The starting design is a 116-residue nanobody that rests all three of its binding loops on a mostly helical patch of its target, a ubiquitin-like domain-containing protein from Eimeriorina. Every structure and outcome here is computed, and none comes from an experiment.

Target: MATDSSSGLSLPPKNGELREKEDAALQGDDLRLTVTLADREPVQIEVKSSTEVGYVKLLLAERLGVEAWRLRLFYHNDGKEVTLIDPMSLCDFKGIRPPTAELQAQVL

Starting binder: QLQLVESGGGLVQAGGSMRLSCAASGTIRYSEVGWHRQAPGKQRELVAKIGLTYPTYDDSVKGRFTISRDNTKNTVYLQMNSLKVEDTAVYYCAASDMLSPELPYWGQGTQVTVSS

Predicted complex (target, then binder):
Amino acid sequence: MATDSSSGLSLPPKNGELREKEDAALQGDDLRLTVTLADREPVQIEVKSSTEVGYVKLLLAERLGVEAWRLRLFYHNDGKEVTLIDPMSLCDFKGIRPPTAELQAQVL
Amino acid sequence: QLQLVESGGGLVQAGGSMRLSCAASGTIRYSEVGWHRQAPGKQRELVAKIGLTYPTYDDSVKGRFTISRDNTKNTVYLQMNSLKVEDTAVYYCAASDMLSPELPYWGQGTQVTVSS
């Protein structure tokens, strides 16, 4: 298996390819979230994988008519419940990857 | 700690247009932001507010005023068209963090005077 680090000497990408890579690093890729709540229909939210958790809470709060600071977002990864925290990006969490991901929400 | 500074006010004829700006000293991307106004002898009233995407307007300004924001510049705008003498007031910018139960921050206000 080749290492990812050895390509430090690789040819620079073409101009168009570099712009696409820089845009992806800044914006992330399209990600559709399905957010399940107790006793409610799931909510679908379209974001970027680089979107911060706090922003997802804002989007969800608008749909639900609740204050965003009352929302706890979480998901299950390898049988463990993981709570999403506001300053982190979605792609910082294992298993949350484009094109779709499932999250759960709790109104506190 | 967040400071808000309004600009763009002044004198304008009825029927005219004016754009107000509110510059924030820090990020407002998680804030609900808005404009309030206070005419002489009246209580401060909400004019327009915008959270993430959906603006809300007082009925007296619907169709004439548009609130917008540019989070990359930490700036909130109020575009005021078809101005009426009744729109004369001091206009205040406000911002509150939607991820926290904290009270809003206020600017010091900018005067808008609409002459007939």
């Amino acid at each position: 298996m080749a290492t990812d680090s050895s390509s430090g000497l690789s040819l620079p990408p073409k101009n168009g390819e570099l712009r696409e890579k820089e845009d992806a690093a800044l914006q992330g890729d399209d990600l559709r979230l399905t957010v399940t709540l107790a006793d409610r229909e799931p909510v679908q939210i379209e974001v970027k994988s680089s979107t911060e958790v706090g922003y997802v809470k804002l989007l969800l709060a608008e749909r639900l008519g609740v204050e965003a600071w009352r929302l706890r977002l979480f998901y299950h990864n390898d049988g463990k419940e993981v709570t999403l925290i506001d300053p982190m990006s979605l792609c910082d969490f294992k298993g949350i990857r484009p094109p779709t991901a499932e999250l759960q929400a709790q109104v506190l | 700690q967040l400071q808000l500074v309004e600009s763009g006010g002044g004198l304008v004829q009825a029927g005219g247009s004016m754009r107000l700006s509110c510059a924030a000293s820090g990020t407002i991307r998680y804030s609900e932001v808005g404009w309030h106004r206070q005419a002489p002898g009246k209580q401060r009233e909400l004019v327009a507010k915008i959270g993430l995407t959906y603006p809300t307007y007082d009925d007296s300004v619907k169709g004439r005023f548009t609130i917008s924001r540019d989070n990359t510049k930490n700036t909130v705008y109020l575009q005021m068209n078809s101005l009426k003498v009744e729109d004369t007031a001091v206009y205040y910018c406000a911002a509150s963090d939607m991820l926290s139960p904290e009270l809003p921050y206020w600017g010091q206000g900018t005067q808008v005077t609409v002459s007939s």

Residues are numbered sequentially along each chain, not by an antibody scheme. In the binder's CDR1, R29 forms a salt bridge with target E52, while Y30 hydrogen-bonds to that glutamate and lies against it and target Y55 and L58. In CDR2, L52 covers target Y55, L58 and L59, and T53 hydrogen-bonds to target E62. In CDR3, M98 and L99 both meet target L58, L99 also reaches target G54, and P101 rests on target W69. Each round alters the baseline, meaning the best binder so far.

Round 1 pairs T53->S with M98->G, and predicted affinity falls sharply. The variant has no reliable pose. Serine keeps the hydroxyl that could bond to target E62, whereas glycine removes the side chain covering target L58. The second loss looks more serious, but the two are not separated here.

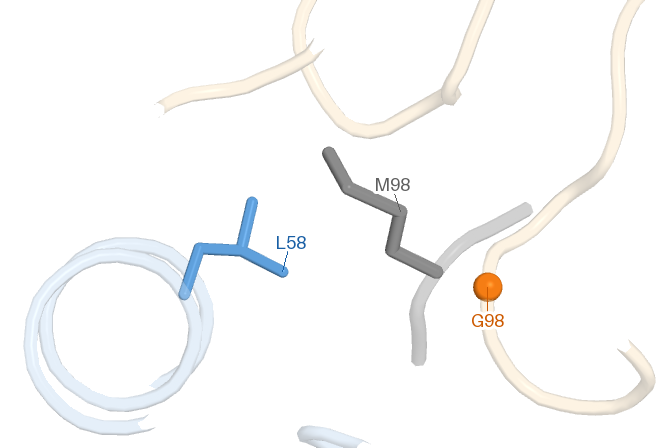
M98->G is overlaid on the earlier pose near target L58, with the old side chain gray, the new residue orange and the target blue. Throughout, dashed lines are the polar contacts of just the one model drawn; the discussion ignores those that don't recur across predictions.

Round 2 tries Y54->L, which is expected to come out far behind the baseline. Binder Y54 has no steady contact with the target, yet the leucine variant cannot be placed with confidence. The contacts do not explain this result.

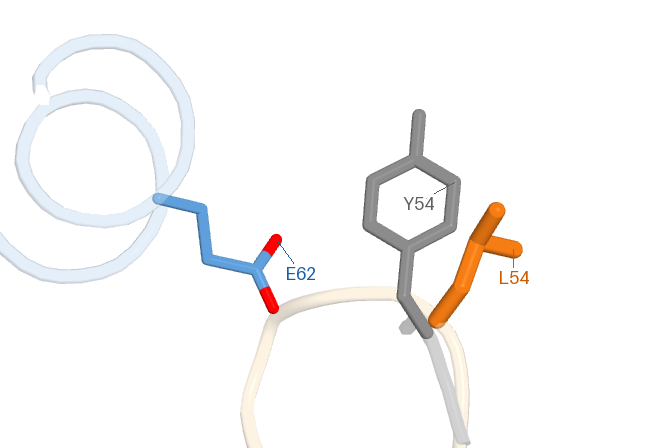
Y54->L is overlaid on the earlier pose beside target E62.

In round 3, the L99->M variant is modelled as a weaker binder. Leucine fits against target G54 and L58, and with methionine the pose becomes uncertain. Glycine leaves a shallow hollow on a helix, which a branched leucine may fill better than a flexible methionine.

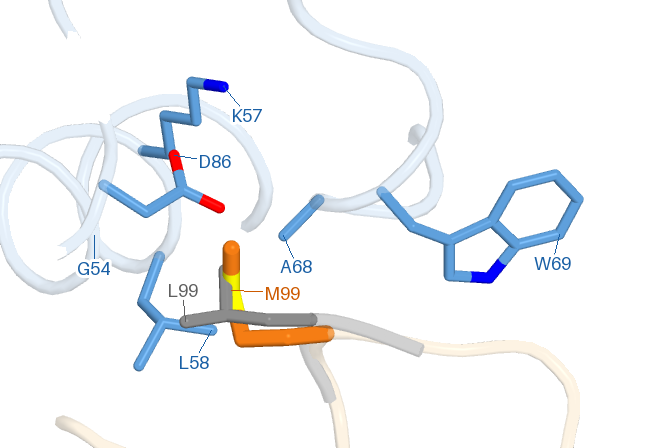
L99->M is shown among target G54, K57, L58, A68, W69 and D86.

Round 4 makes S96->R and brings a predicted gain in affinity. Serine at this CDR3 position has no regular partner, but the long, positively charged arginine reaches target E67. Their salt bridge probably accounts for the gain, and R96 joins the baseline.

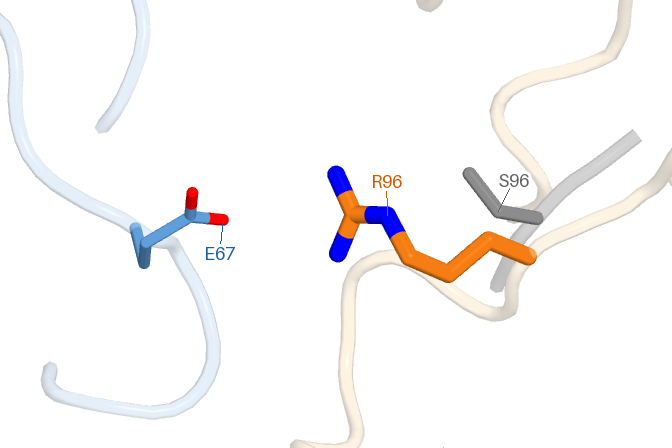
S96->R is shown with target E67.

Round 5 combines R96->Y and S100->I, which are predicted to strongly disfavor the complex. No dependable pose emerges. Tyrosine lacks the charge needed for the salt bridge to target E67, and isoleucine adds bulk where serine only grazes target W69. Either could contribute.

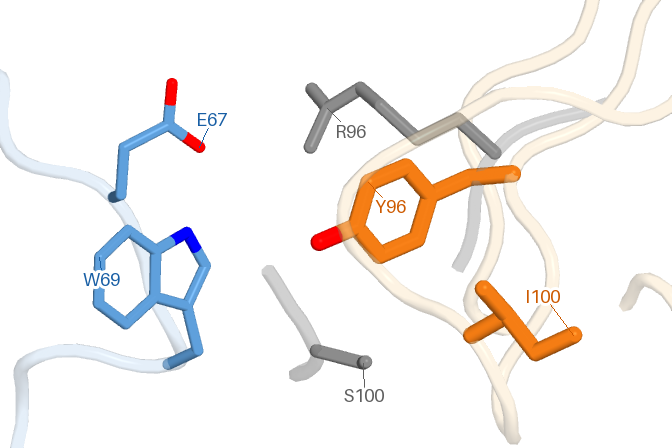
R96->Y and S100->I are overlaid on the earlier pose near target E67 and W69.

After Y54->S and R96->Y in round 6, computed binding is much reduced. In the current baseline, binder Y54 leans on target E62, so this pair removes both an aromatic contact and the charge facing target E67. The pose is unresolved, and the cost cannot be divided between the substitutions.

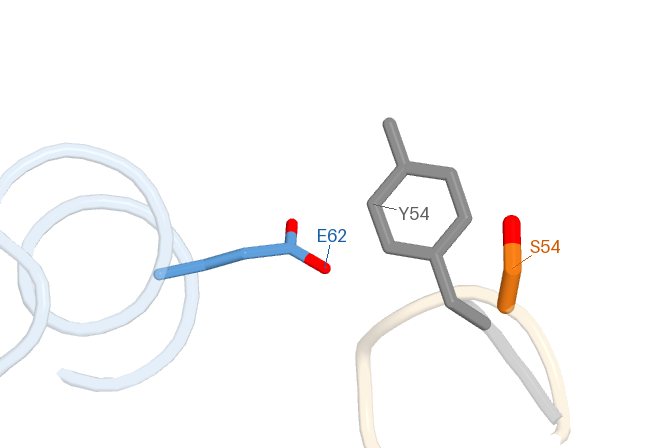
Y54->S is superimposed on the earlier pose next to target E62.

Round 7 introduces R29->L, which greatly decreases predicted affinity. Leucine cannot replace arginine's salt bridge with target E52, and the variant finds no convincing placement. In this baseline, the charge pair may help hold CDR1 on the target.

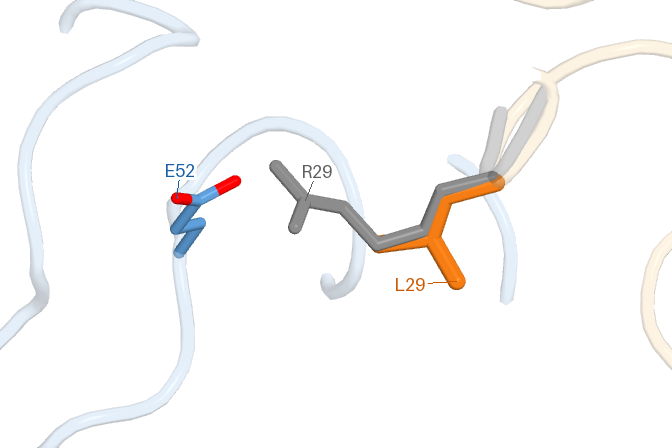
R29->L is overlaid on the earlier pose beside target E52.

Round 8 joins Y54->L to D97->Y, and the pair is predicted to finish ahead of the baseline. Binder L54 still lies against target E62 and adds a backbone hydrogen bond to it. Binder L52 and T53 gain such bonds too, and L52 now presses against that glutamate, although binder Y30 stops packing against target E52. Backbone NH groups are good partners for a carboxylate, so CDR2 appears to cradle it better.

Binder Y97, like the aspartate it replaces, has no lasting target contact. Since Y54->L alone fares badly in round 2, its effect may depend on Y97, R96 or both. Both new substitutions are carried forward.

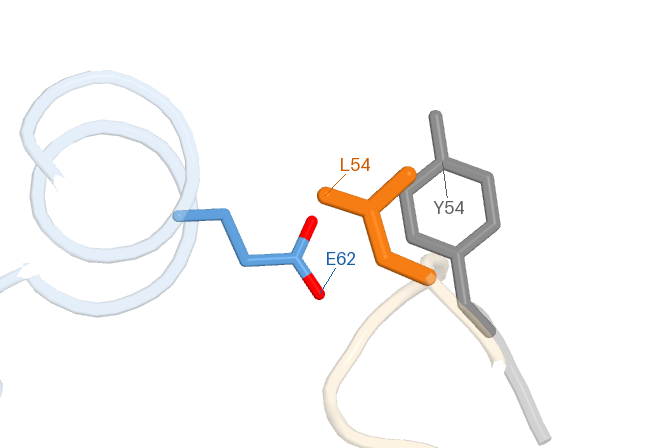
Y54->L is shown against target E62.

In round 9, the variant with L52->D and P101->G is modelled as a far weaker binder. It has no trustworthy pose. Aspartate puts a negative charge where leucine covers target Y55, L58 and L59, close to the already negative E62. Glycine removes the proline ring resting on target W69 and probably loosens CDR3. Both are plausible causes.

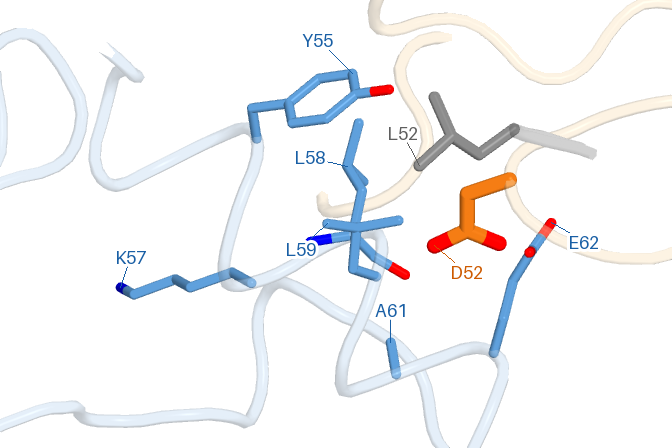
L52->D is overlaid on the earlier pose among target residues including Y55, L58, L59 and E62.

Round 10, with L54->F and S100->N, gives a predicted loss of affinity. Phenylalanine retains the packing and backbone hydrogen bond to target E62, and asparagine, like serine, only brushes target W69. These unchanged contacts offer no explanation.

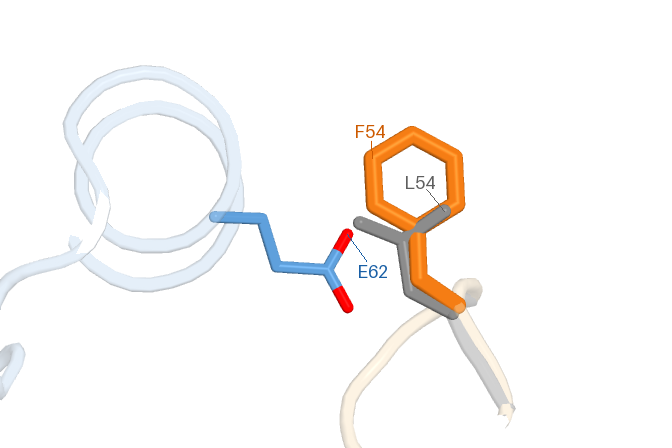
L54->F is shown beside target E62.

Round 11 makes G51->R and S100->I, which are expected to disfavor the complex relative to the baseline. Arginine only skims target E62 and V66, forming no salt bridge, and isoleucine remains marginal at target W69. Binder Y30 gains contact with target G54, but binder L52 loses its packing against target E62. A large residue replacing glycine may disturb CDR2, though that substitution is not tested alone.

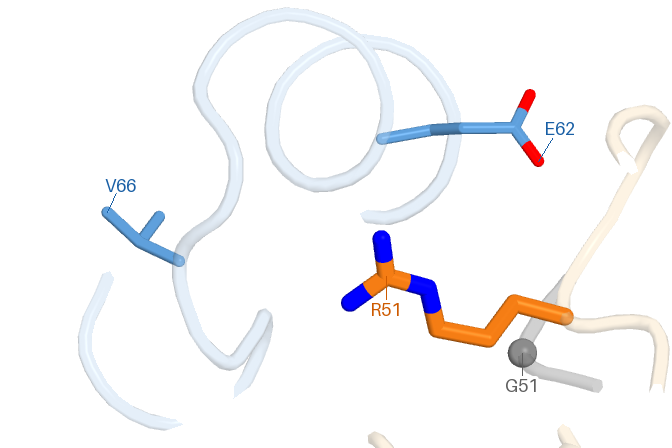
G51->R is shown with target E62 and V66.

With R29->L in round 12, now on the updated baseline, predicted binding is greatly reduced. Here arginine already lacks its salt bridge, and both side chains merely graze target L58, so a lost charge pair cannot be the general explanation. Binder L52 and L54 both stop packing against target E62, suggesting an indirect effect on how CDR2 sits.

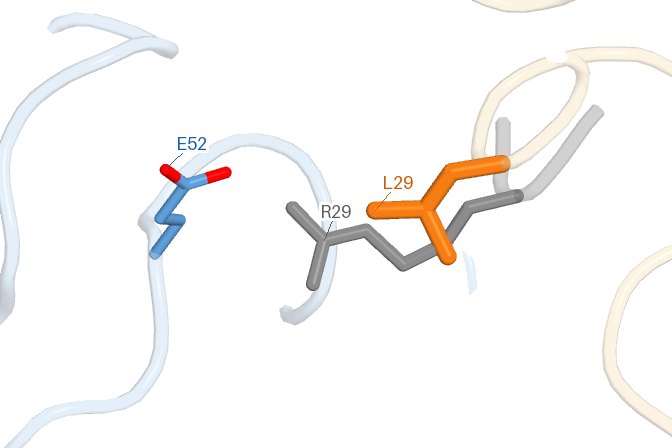
R29->L is shown near target E52.

Round 13 couples R29->L with S31->Y, and together they increase predicted affinity. Binder L29 now settles against the ring of target Y55, a suitable nonpolar partner. Binder L99 gains contact with target D86, while binder L52 gives up its packing against target E62.

Neither serine nor tyrosine at position 31 touches the target consistently. Yet Y31 is the only difference from round 12, so it is what makes the leucine variant favorable, perhaps by reshaping CDR1. Both substitutions enter the baseline.

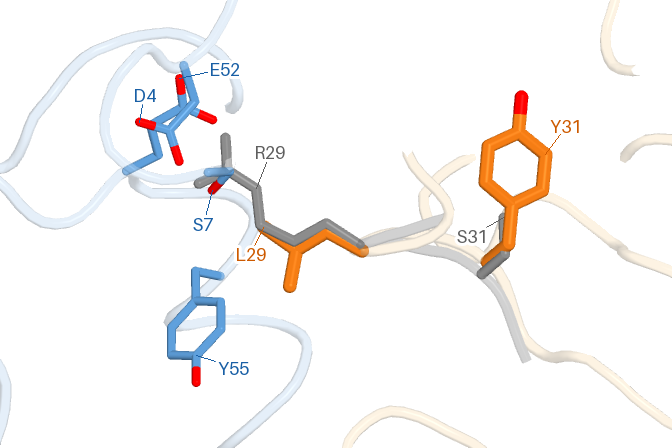
R29->L and S31->Y are shown with target D4, S7, E52 and Y55.

Round 14 tests L29->M with S100->I, a pair expected to fall well behind the baseline. Methionine loses leucine's contact with target Y55 and scarcely reaches target L58, while isoleucine stays at the fringe of target W69. The lost packing is a likely cause, but every variant carrying I100 has ranked lower, so it may share responsibility.

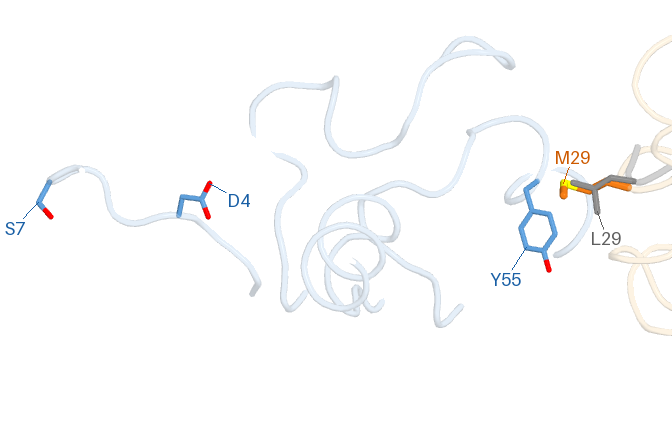
L29->M is shown near target D4, S7 and Y55.

In round 15, the M98->V variant appears weaker in the modelled complex. Valine preserves both the contact with target L58 and the backbone-to-backbone hydrogen bond that M98 now makes with target W69. However, binder L99 comes off target L58, even as binder Y30 gains a hydrogen bond to the backbone of target Y55. Valine branches close to the main chain and may shift its neighbor.

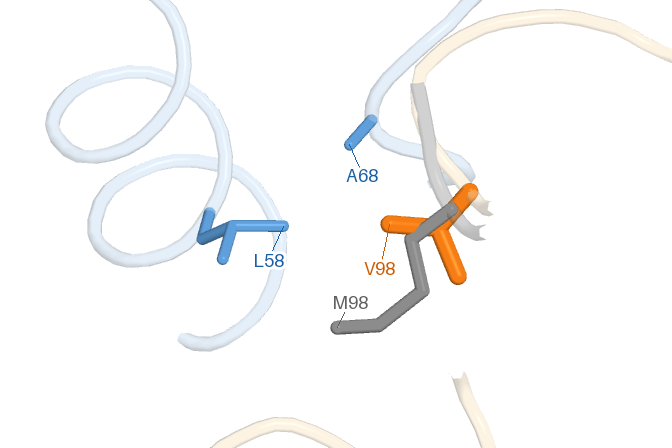
M98->V is shown with target L58 and A68.

Round 16 combines L99->M and P101->F, for a large predicted loss of affinity. In the baseline, leucine meets target G54, L58 and D86, and proline meets target W69, but the variant has no settled pose. Methionine is already unfavorable alone in round 3, and exchanging a compact, rigid proline for phenylalanine may further spoil the fit.

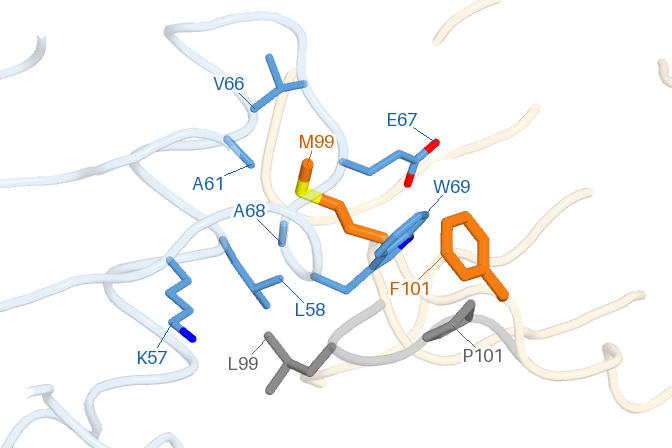
L99->M and P101->F are overlaid on the earlier pose near target residues including K57, L58, A68 and W69.

Round 17 makes Y30->V, which is predicted to work strongly against complex formation. Tyrosine hydrogen-bonds to target E52 and spreads across target G54, Y55 and L58. Valine, smaller and without a hydroxyl, keeps only the L58 contact. Binder M98 also loses its backbone bond with target W69, and binder L99 leaves target D86, suggesting that the tyrosine helps seat CDR3 as well.

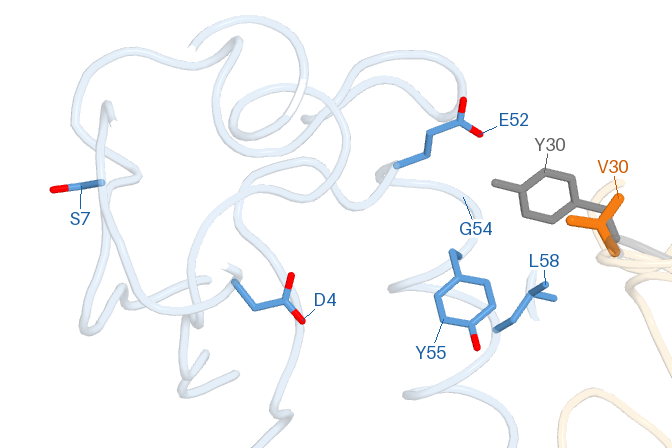
Y30->V is shown among target residues including E52, G54, Y55 and L58.

The best design overall is that of round 13, carrying R29->L, S31->Y, Y54->L, S96->R and D97->Y. It ranks far above the start, and its interface is predicted with confidence.

Final binder: QLQLVESGGGLVQAGGSMRLSCAASGTILYYEVGWHRQAPGKQRELVAKIGLTLPTYDDSVKGRFTISRDNTKNTVYLQMNSLKVEDTAVYYCAARYMLSPELPYWGQGTQVTVSS

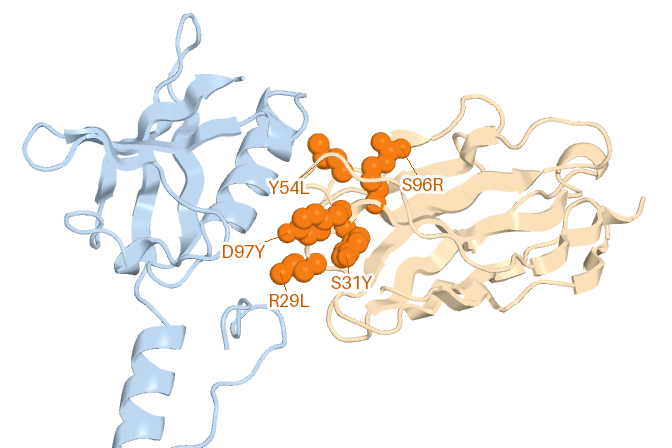
The final complex is shown with the target pale blue, the binder pale orange and the side chains that differ from the start as orange spheres.

Against this target, the predictions favor a binder that covers the nonpolar helix face around target Y55 and L58 and offers polar partners to the flanking glutamates. On the binder, that means tyrosine at 30 for both its ring and its hydroxyl, leucines at 52 and 99, and methionine at 98, with proline retained at 101 against target W69. Binder residues 52 to 54 hold target E62 through their backbone, helped by the T53 hydroxyl. Arginine is favored at binder position 96, although its salt bridge to target E67 is not among the final design's steady contacts.

Some preferences depend on context. Binder L29 is favored only alongside Y31, and L54 only in designs that also carry R96 and Y97, so these groups are best kept together even though neither tyrosine has a steady target contact. The predictions argue directly against valine at binder positions 30 or 98 and methionine at 99. With less certainty, because the substitutions come in pairs, they also discourage a negative charge at 52, arginine at 51, glycine at 98, and replacing S100 or P101 with the residues tried.